The target was ribonuclease VapC from Sphingomonadales.

Target sequence: MLIDTNVWSELTRKRPDAAVDAWMIRNFDRCMLSTIVLGEIRYGIALAQGARQRDLQAFHDDVLVRLGSRIVDFDDSAAASWGQLRARLRRAGQLFGERDMLIAAHAMSLGVPLVTRNVAEMSQSGADIINPWQP

Starting nanobody (VHH), numbered sequentially along the chain: QVQLVETGGGLVQPGGSLKLSCAASGSVSLGFTMGWYRQAPGKQRELVATMTAAGTINSEDSVKGRFTISRDNAKNTVYLQMNSLKPEDTAVYYCNARRIVNRDYQYWGQGTQVTVSS

Predicted starting complex, target first:
Amino acid sequence: MLIDTNVWSELTRKRPDAAVDAWMIRNFDRCMLSTIVLGEIRYGIALAQGARQRDLQAFHDDVLVRLGSRIVDFDDSAAASWGQLRARLRRAGQLFGERDMLIAAHAMSLGVPLVTRNVAEMSQSGADIINPWQP
Amino acid sequence: QVQLVETGGGLVQPGGSLKLSCAASGSVSLGFTMGWYRQAPGKQRELVATMTAAGTINSEDSVKGRFTISRDNAKNTVYLQMNSLKPEDTAVYYCNARRIVNRDYQYWGQGTQVTVSS
């Protein structure tokens, strides 16, 4: 299952949503991280300051150790899926955010569900969507 | 739900050794610092040693060189190798897991007794 940035961000909140936290505990062994989402996480760390930045960096390092080979590149297969998706949505008048289409296409290229809070737009992609806030 | 289970406590003579083990259920090692605290009778609970999955260690000066913390990330298990034990190391040893980014999000074990006496 490919995890969207909003799920990772929830885990770092002061009071994470209990359903999201429980879902991640149960399903972590099957979770994958796109290198696009990795980039967004690193951007958030770069914007943070002081003790918060150090804590986020330590959390990030820990997650990378646990994920190992489940960090997946946005490769040429993902790029092909994105091009096809974007053309289909353009013809249908249903384009949505470029980042969201990249992540949806990555999940589709891997043949796995996308785990995200953003159900409404992501559902237009044809990807299988899991919302851990409302399972 | 996360549960922490300690094993390895017991009675040992001064100069002896013990190895404590703490196994965690679920994904507690995902962004958690794990480690050991201890509480002697009539005293406050104090840090012994903690370790992240990435290998960052924090330990109390009084145990450095005698106690070694290690971690098996695949088993969600943290270990404390205690060597050169002294009577003042007598305490209940508690396992702790605390989320790195959210300190209110933590779990404690039930504790294991370590007694060092002649």
């Amino acid at each position: 299952m490919l995890i969207d940035t909003n799920v990772w961000s929830e885990l770092t909140r002061k009071r994470p949503d209990a359903a999201v936290d429980a879902w991640m505990i149960r399903n972590f062994d099957r979770c994958m991280l796109s290198t696009i989402v990795l980039g967004e996480i690193r951007y958030g760390i770069a914007l943070a300051q002081g003790a918060r930045q150090r804590d986020l960096q330590a959390f990030h390092d820990d997650v990378l150790v646990r994920l190992g080979s489940r960090i997946v590149d946005f490769d040429d297969s993902a790029a092909a899926s994105w091009g096809q998706l974007r053309a289909r949505l353009r013809r249908a008048g249903q384009l949505f955010g470029e980042r969201d289409m990249l992540i949806a296409a990555h999940a589709m290229s891997l043949g796995v569900p996308l785990v995200t809070r953003n159900v409404a737009e992501m559902s237009q992609s044809g990807a299988d969507i899991i919302n851990p806030w409302q399972p | 739900q996360v549960q922490l289970v300690e094993t390895g406590g017991g009675l040992v003579q001064p100069g002896g050794s013990l190895k404590l083990s703490c196994a965690a259920s679920g994904s507690v090692s995902l962004g958690f610092t794990m480690g050991w605290y201890r509480q002697a009778p009539g005293k406050q609970r104090e840090l012994v040693a903690t370790m992240t999955a990435a290998g960052t260690i924090n330990s109390e000066d009084s145990v450095k060189g005698r106690f070694t913390i290690s971690r098996d990330n695949a088993k969600n298990t943290v270990y404390l190798q205690m060597n050169s034990l002294k009577p003042e190391d007598t305490a209940v040893y508690y396992c702790n897991a605390r989320r790195i980014v959210n300190r209110d999000y933590q779990y404690w074990g039930q504790g294991t007794q370590v007694t060092v006496s002649s």

However plausible, all the structures and binding effects described here were computed, not measured.

The first round made the replacement p.Asn102Thr in the nanobody's CDR3. Asn102 had hydrogen-bonded to the backbone of target Arg13 and Lys14 and rested against Lys14. Predicted binding was reduced relative to the starting design, which remained the reference, the best design so far. The variant could not be placed on the target with confidence. Threonine's shorter reach may have kept it from the backbone of that target loop.

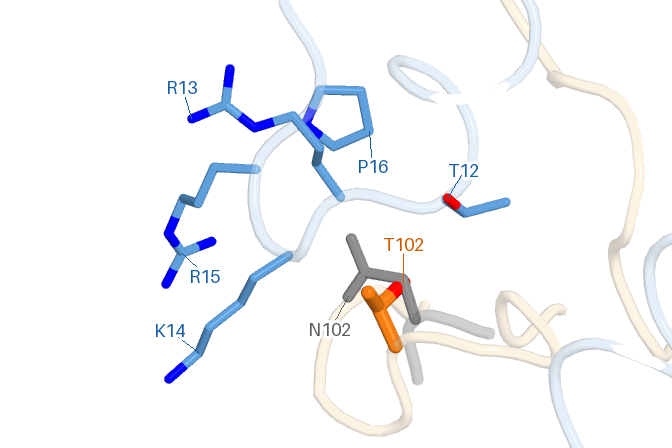
The p.Asn102Thr site, with the old side chain in gray, the new one in orange and target residues Thr12 to Pro16 in blue. Only one of the repeated predictions is pictured each time, with dashes for its possible hydrogen bonds; the text follows the consensus of the predictions, so the two can differ.

Round two tried p.Val101Leu in CDR3, where valine had sat against target Thr12, Asp55, Leu56 and Phe59. Predicted binding was essentially unchanged, and the reference kept valine. Leucine met the same residues, suggesting that this largely nonpolar patch had room for a bigger hydrophobic side chain.

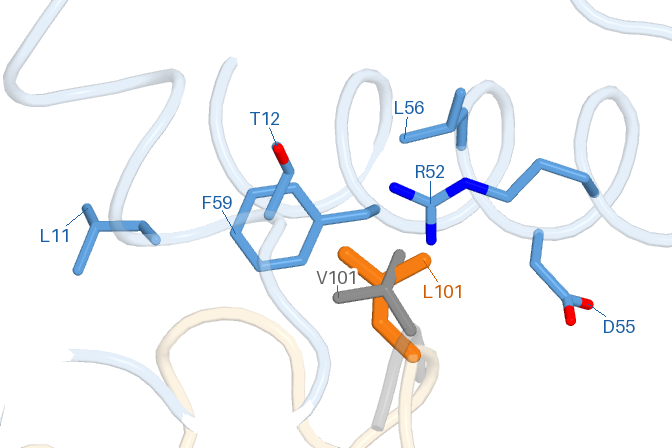
The replacement p.Val101Leu among target Thr12, Asp55, Leu56 and Phe59.

In round three, p.Ala53Ile altered a CDR2 residue whose backbone had hydrogen-bonded to target Asp62. The variant scored far below the reference and was dropped. No reliable binding mode emerged, but isoleucine was perhaps too large for a position so close to the target helix.

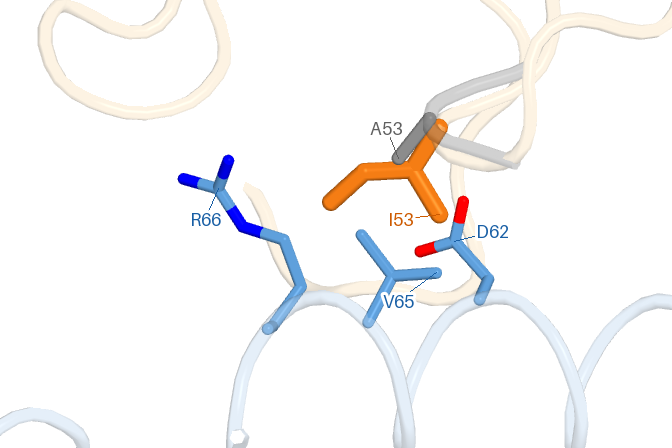
The p.Ala53Ile variant laid onto the earlier design's pose, beside target Asp62, Val65 and Arg66.

Round four introduced p.Arg99Ile in CDR3. The arginine had formed a hydrogen bond to the backbone of target Leu11 and a salt bridge with target Asp21. A large predicted loss followed, so arginine stayed. The variant's placement was uncertain; the likely trouble was that a shorter, purely hydrocarbon side chain could supply neither polar interaction.

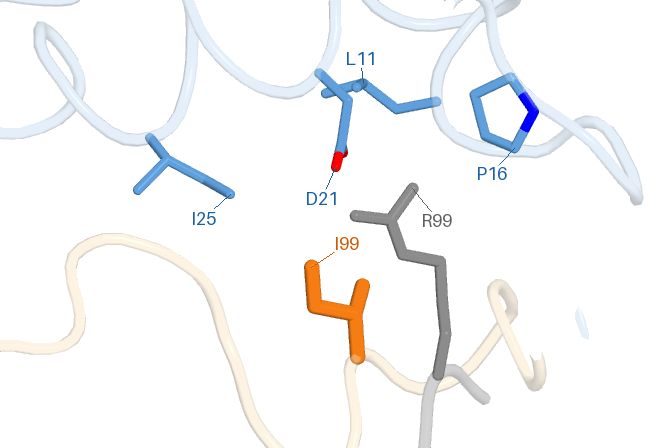
A view of p.Arg99Ile with target Leu11, Pro16, Asp21 and Ile25.

Round five combined p.Thr52Lys in CDR2 with p.Arg99Ala and p.Asn102Gln in CDR3. Thr52 had only grazed target Asp62, while Arg99 had held target Leu11 and Asp21, and Asn102 target Arg13 and Lys14. Together the replacements were expected to reduce affinity greatly, and none was kept. The model gave no trustworthy contacts. Removing Arg99 was a plausible cause, given round four, but the three effects could not be separated.

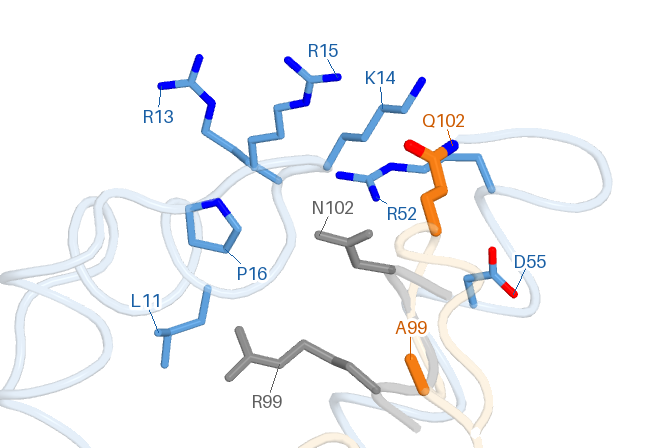
The replacements p.Asn102Gln and p.Arg99Ala near target Leu11, Arg13, Lys14 and Pro16.

Round six brought together p.Gly26Asn and p.Gly31Thr in CDR1 and p.Tyr105Phe in CDR3. Gly26 had brushed target Ile25, the Gly31 backbone had hydrogen-bonded to target Asp62, and Tyr105 had both leaned on and hydrogen-bonded to target Asp21. Predicted binding was sharply reduced, and the reference stood. With no dependable complex to inspect, the cause remained open: the loop may have needed glycine's small size or flexibility, or the tyrosine hydroxyl may have mattered.

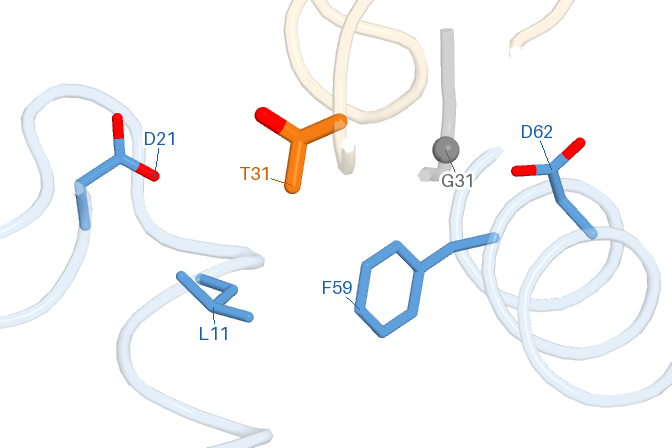
The p.Gly31Thr site with target Leu11, Asp21, Phe59 and Asp62.

In round seven, p.Ser27Leu changed a CDR1 serine that had lain against target Ile25. The variant scored about level with the reference and was not adopted. Leucine made no lasting contact with the target, which suggested that the serine's contact had contributed little.

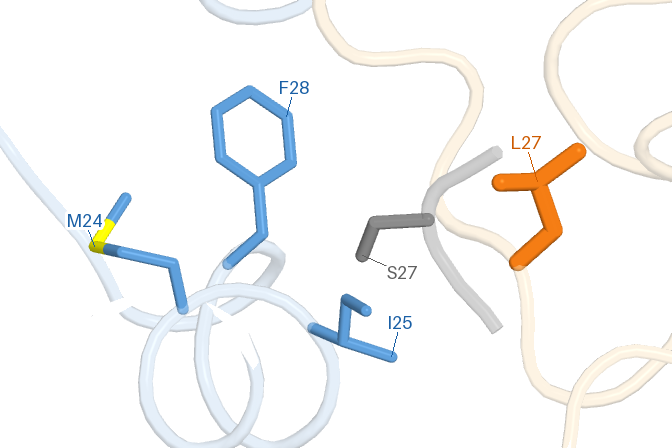
The replacement p.Ser27Leu alongside target Met24, Ile25 and Phe28.

Round eight joined p.Ser27Pro and p.Ser29Gln in CDR1 with p.Val101Phe in CDR3. Ser27 had touched target Ile25, Ser29 had hydrogen-bonded to target Arg66, and Val101 had occupied the target patch of Thr12, Asp55, Leu56 and Phe59. Predicted binding was improved, and all three replacements entered the new reference.

Pro27 and Phe101 kept their predecessors' partners, and Gln29 made a backbone hydrogen bond with target Arg66. Elsewhere, binder Ala53 settled against target Asp62 as binder Ile100 left it, and framework Arg71 came near the like-charged target Arg66. Binder Arg99 lost its salt bridge to target Asp21 but gained a hydrogen bond to the backbone of target Arg13. The aromatic ring may have filled its patch better, or proline may have stiffened CDR1, but no single replacement could be credited.

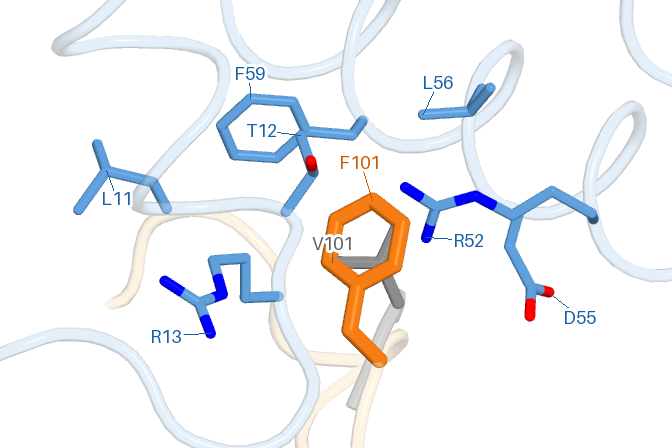
A view of p.Val101Phe with target Thr12, Asp55, Leu56 and Phe59.

Round nine applied p.Phe101Asp to the ring that had contacted target Thr12, Asp55, Leu56 and Phe59. The result was a large predicted loss, and phenylalanine was retained. No convincing complex was obtained. Aspartate probably gave up hydrophobic contact while bringing a negative charge close to target Asp55.

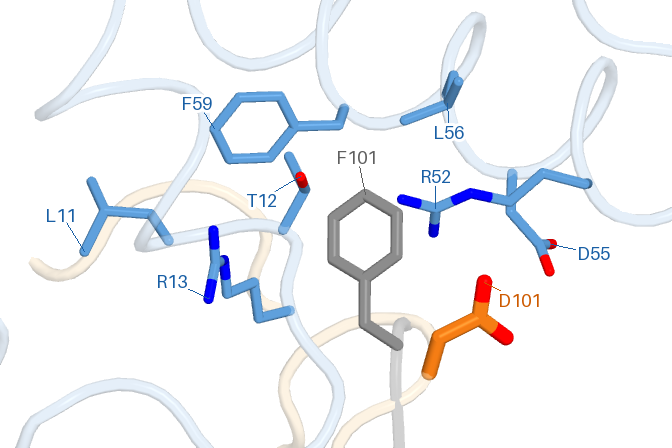
The p.Phe101Asp site among target Thr12, Asp55, Leu56 and Phe59.

Round ten made the replacement p.Ala53Val in CDR2, where alanine had rested on target Asp62. This variant scored above the reference and took its place. Val53 made a backbone hydrogen bond to target Asp62 and lay against target Asp62, Val65 and Arg66. Valine apparently covered more of the helix surface than alanine, whereas isoleucine, tried in the starting design, may have been one carbon too large.

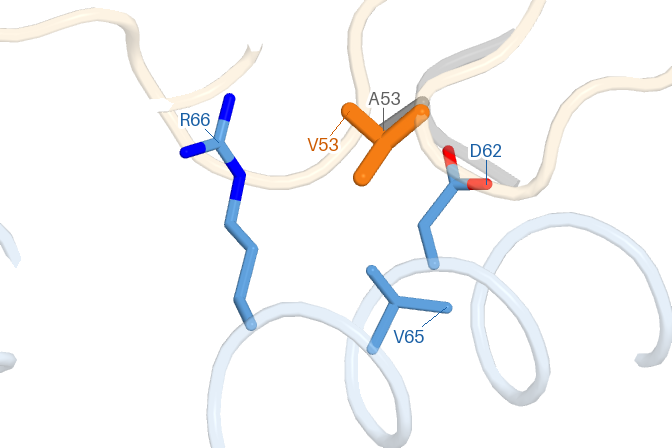
The replacement p.Ala53Val beside target Asp62, Val65 and Arg66.

Round eleven combined p.Leu30Thr in CDR1 with p.Ile100Val and p.Asn102Ser in CDR3. Leu30 had contacted target Phe28, and Ile100 target Asp55, Ala58 and Phe59; Asn102 had touched target Lys14 and hydrogen-bonded to its backbone. The set was expected to reduce affinity substantially and was discarded. Its position on the target was unresolved. All three side chains had become smaller, so contact may have thinned at several places at once.

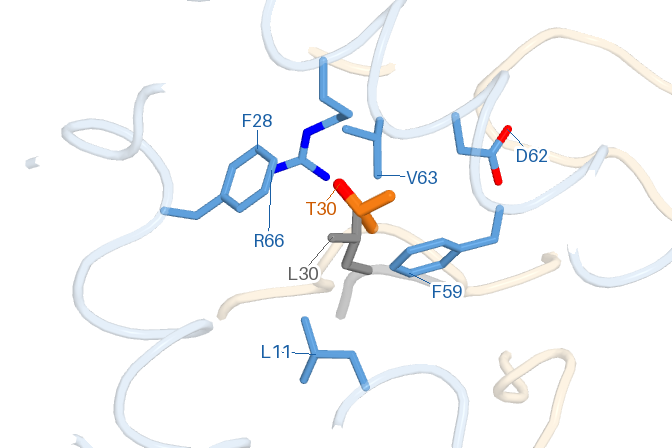
A view of p.Leu30Thr with target Phe28, Phe59, Val63 and Arg66.

Round twelve comprised p.Leu30Trp in CDR1 and p.Thr52Asn and p.Val53Asn in CDR2. Leu30 had met target Phe28, Thr52 had skimmed target Asp62, and Val53 had covered target Asp62, Val65 and Arg66. The variant scored far below the reference, which was retained.

Trp30 spread across target Leu11, Met24, Ile25, Phe28, Phe59, Val63 and Arg66, and Asn52 just reached target Ala58. Asn53 kept its backbone bond and contact with target Asp62 but lost Val65 and Arg66. Binder Gln29 and Asn102 gained contact with target Arg66 and Pro16, respectively. Binder Arg99 regained the salt bridge to target Asp21 but lost its bonds to the target backbone at Leu11, Arg13 and Lys14. The losses at binder positions 53 and 99 may have outweighed tryptophan's wider footprint, although no replacement was tested alone.

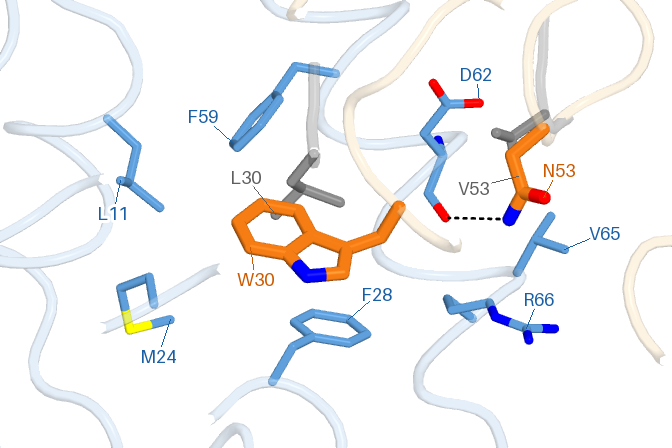
The replacements p.Leu30Trp and p.Val53Asn with target Met24, Phe28, Phe59, Asp62, Val65 and Arg66.

In round thirteen, p.Arg99Ser replaced the CDR3 arginine, which in the reference had hydrogen-bonded to the backbone of target Leu11, Arg13 and Lys14 and lain against target Pro16. Predicted binding was greatly reduced, and serine was not kept. Ser99 had no stable partner on the target. Binder Leu30 picked up contacts with target Asp62 and Arg66, while binder Val53 lost its backbone bond to Asp62. Serine was presumably too short to reach the carbonyl groups that arginine had engaged.

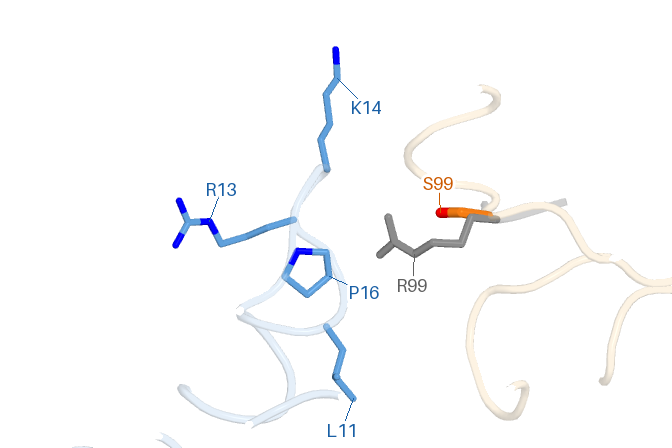
The p.Arg99Ser site with target Leu11, Arg13, Lys14 and Pro16.

Round fourteen tried p.Arg99Glu on the same arginine, with its bonds to the target backbone and its contact with target Pro16. This brought a large predicted loss and left the reference as it was. The variant had no well-defined place on the target. A charged glutamate side chain cannot donate hydrogen bonds to backbone carbonyls, and it may also have been repelled by target Asp21.

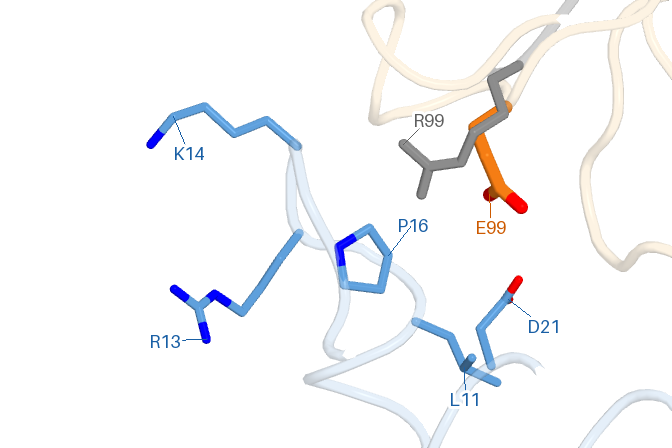
The replacement p.Arg99Glu near target Leu11, Arg13, Lys14, Pro16 and Asp21.

Round fifteen altered CDR1 with p.Val28Tyr, p.Leu30Val and p.Phe32Ile. Binder Val28 and Phe32 had made only glancing contact with target Arg66 and Asp62, respectively, and Leu30 had rested on target Phe28. The combination was expected to reduce affinity markedly and was set aside.

Binder Tyr28 lay against target Phe28 and Arg66 and hydrogen-bonded to the latter, while Val30 touched target Phe28 and Phe59. Backbone bonds to target Asp62 appeared at binder Gly31 and Ile32 and disappeared at Val53 and Ala54. Binder Arg99 exchanged its bond to target Leu11 for the Asp21 salt bridge. The reshaped CDR1 may have gained its contacts at the expense of more useful ones in the other loops.

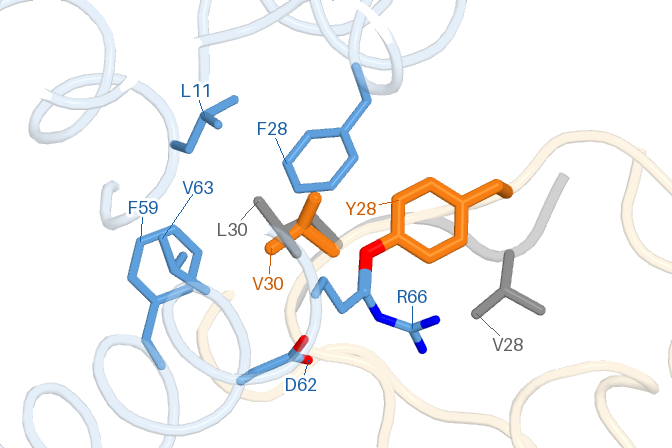
The replacements p.Leu30Val and p.Val28Tyr with target Phe28, Phe59, Asp62 and Arg66.

Round sixteen introduced p.Thr52Ser in CDR2, where threonine had scarcely reached target Asp62. There was a predicted gain, and the variant became the reference. Serine touched Asp62 just as lightly, so the contacts did not explain the result. Losing a methyl group might have let the loop settle more comfortably.

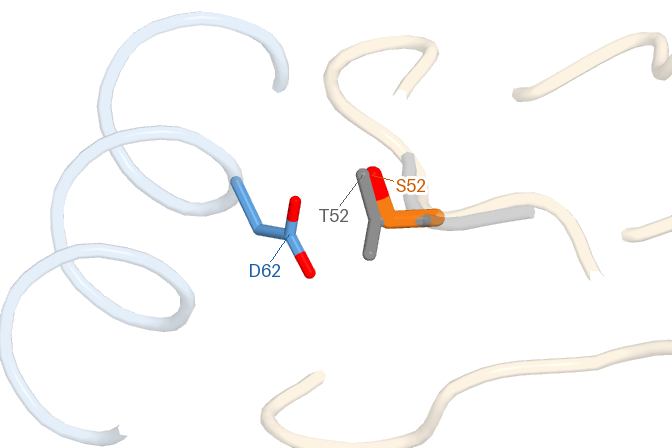
A view of p.Thr52Ser beside target Asp62.

In round seventeen, p.Ile100Ala changed the CDR3 residue that had lain across target Asp55, Ala58 and Phe59. The variant scored far below the reference, so isoleucine stayed. The modelled complex was too uncertain to read, but alanine's lone methyl group probably could not cover that stretch of helix.

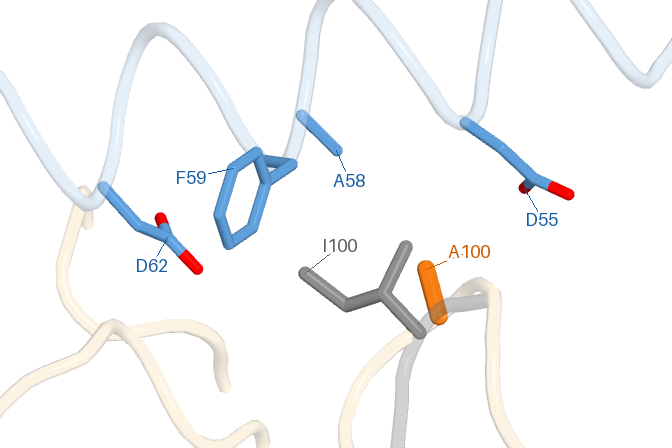
The p.Ile100Ala site with target Asp55, Ala58, Phe59 and Asp62.

The best design overall was the reference from round sixteen, carrying p.Ser27Pro, p.Ser29Gln, p.Thr52Ser, p.Ala53Val and p.Val101Phe. Its predicted binding was greatly improved over that of the starting nanobody, and its interface was modelled with confidence.

Final sequence: QVQLVETGGGLVQPGGSLKLSCAASGPVQLGFTMGWYRQAPGKQRELVATMSVAGTINSEDSVKGRFTISRDNAKNTVYLQMNSLKPEDTAVYYCNARRIFNRDYQYWGQGTQVTVSS

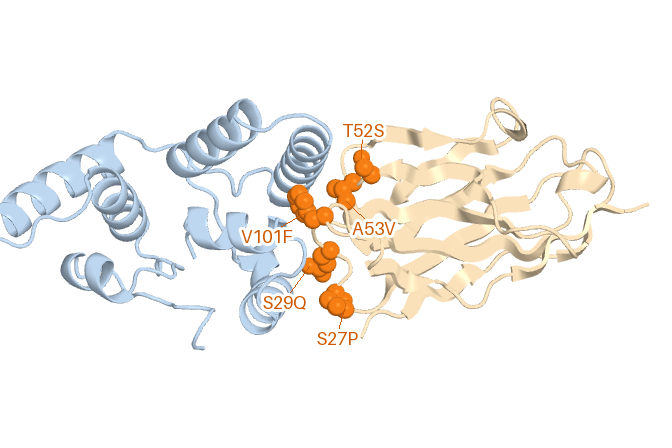
The whole final complex, with the target in pale blue, the binder in pale orange and the side chains that differ from the start as orange spheres.

Against this target, the predictions favored a CDR3 that paired backbone recognition with hydrophobic packing. Binder position 99 called for arginine, a long hydrogen-bond donor that reached the target backbone at Leu11, Arg13 and Lys14; its salt bridge to target Asp21 appeared dispensable. Binder Ile100 and Phe101 covered the target helix around Asp55 and Phe59. Valine and leucine also served at 101, and phenylalanine's own contribution was never isolated. Asparagine was preferred to threonine at binder position 102, although in the final model it only rested against target Lys14.

In CDR2, the predictions favored compact side chains: serine at 52 and valine at 53, with the backbones of Val53 and Ala54 bonded to target Asp62. In CDR1, Pro27 and Leu30 met target Ile25 and Phe28, while Gln29 joined framework Asn73 and Asn76 in hydrogen bonding to target Arg66.

The predictions argued against replacing binder Arg99, trimming Ile100 to alanine, putting aspartate at 101 or enlarging position 53 to isoleucine. Changes at binder Leu30 and Gly31 also fared poorly, though they were tried only in combinations. Extra CDR1 contacts brought no predicted benefit when they came with the loss of hydrogen bonds between Arg99 and the target backbone.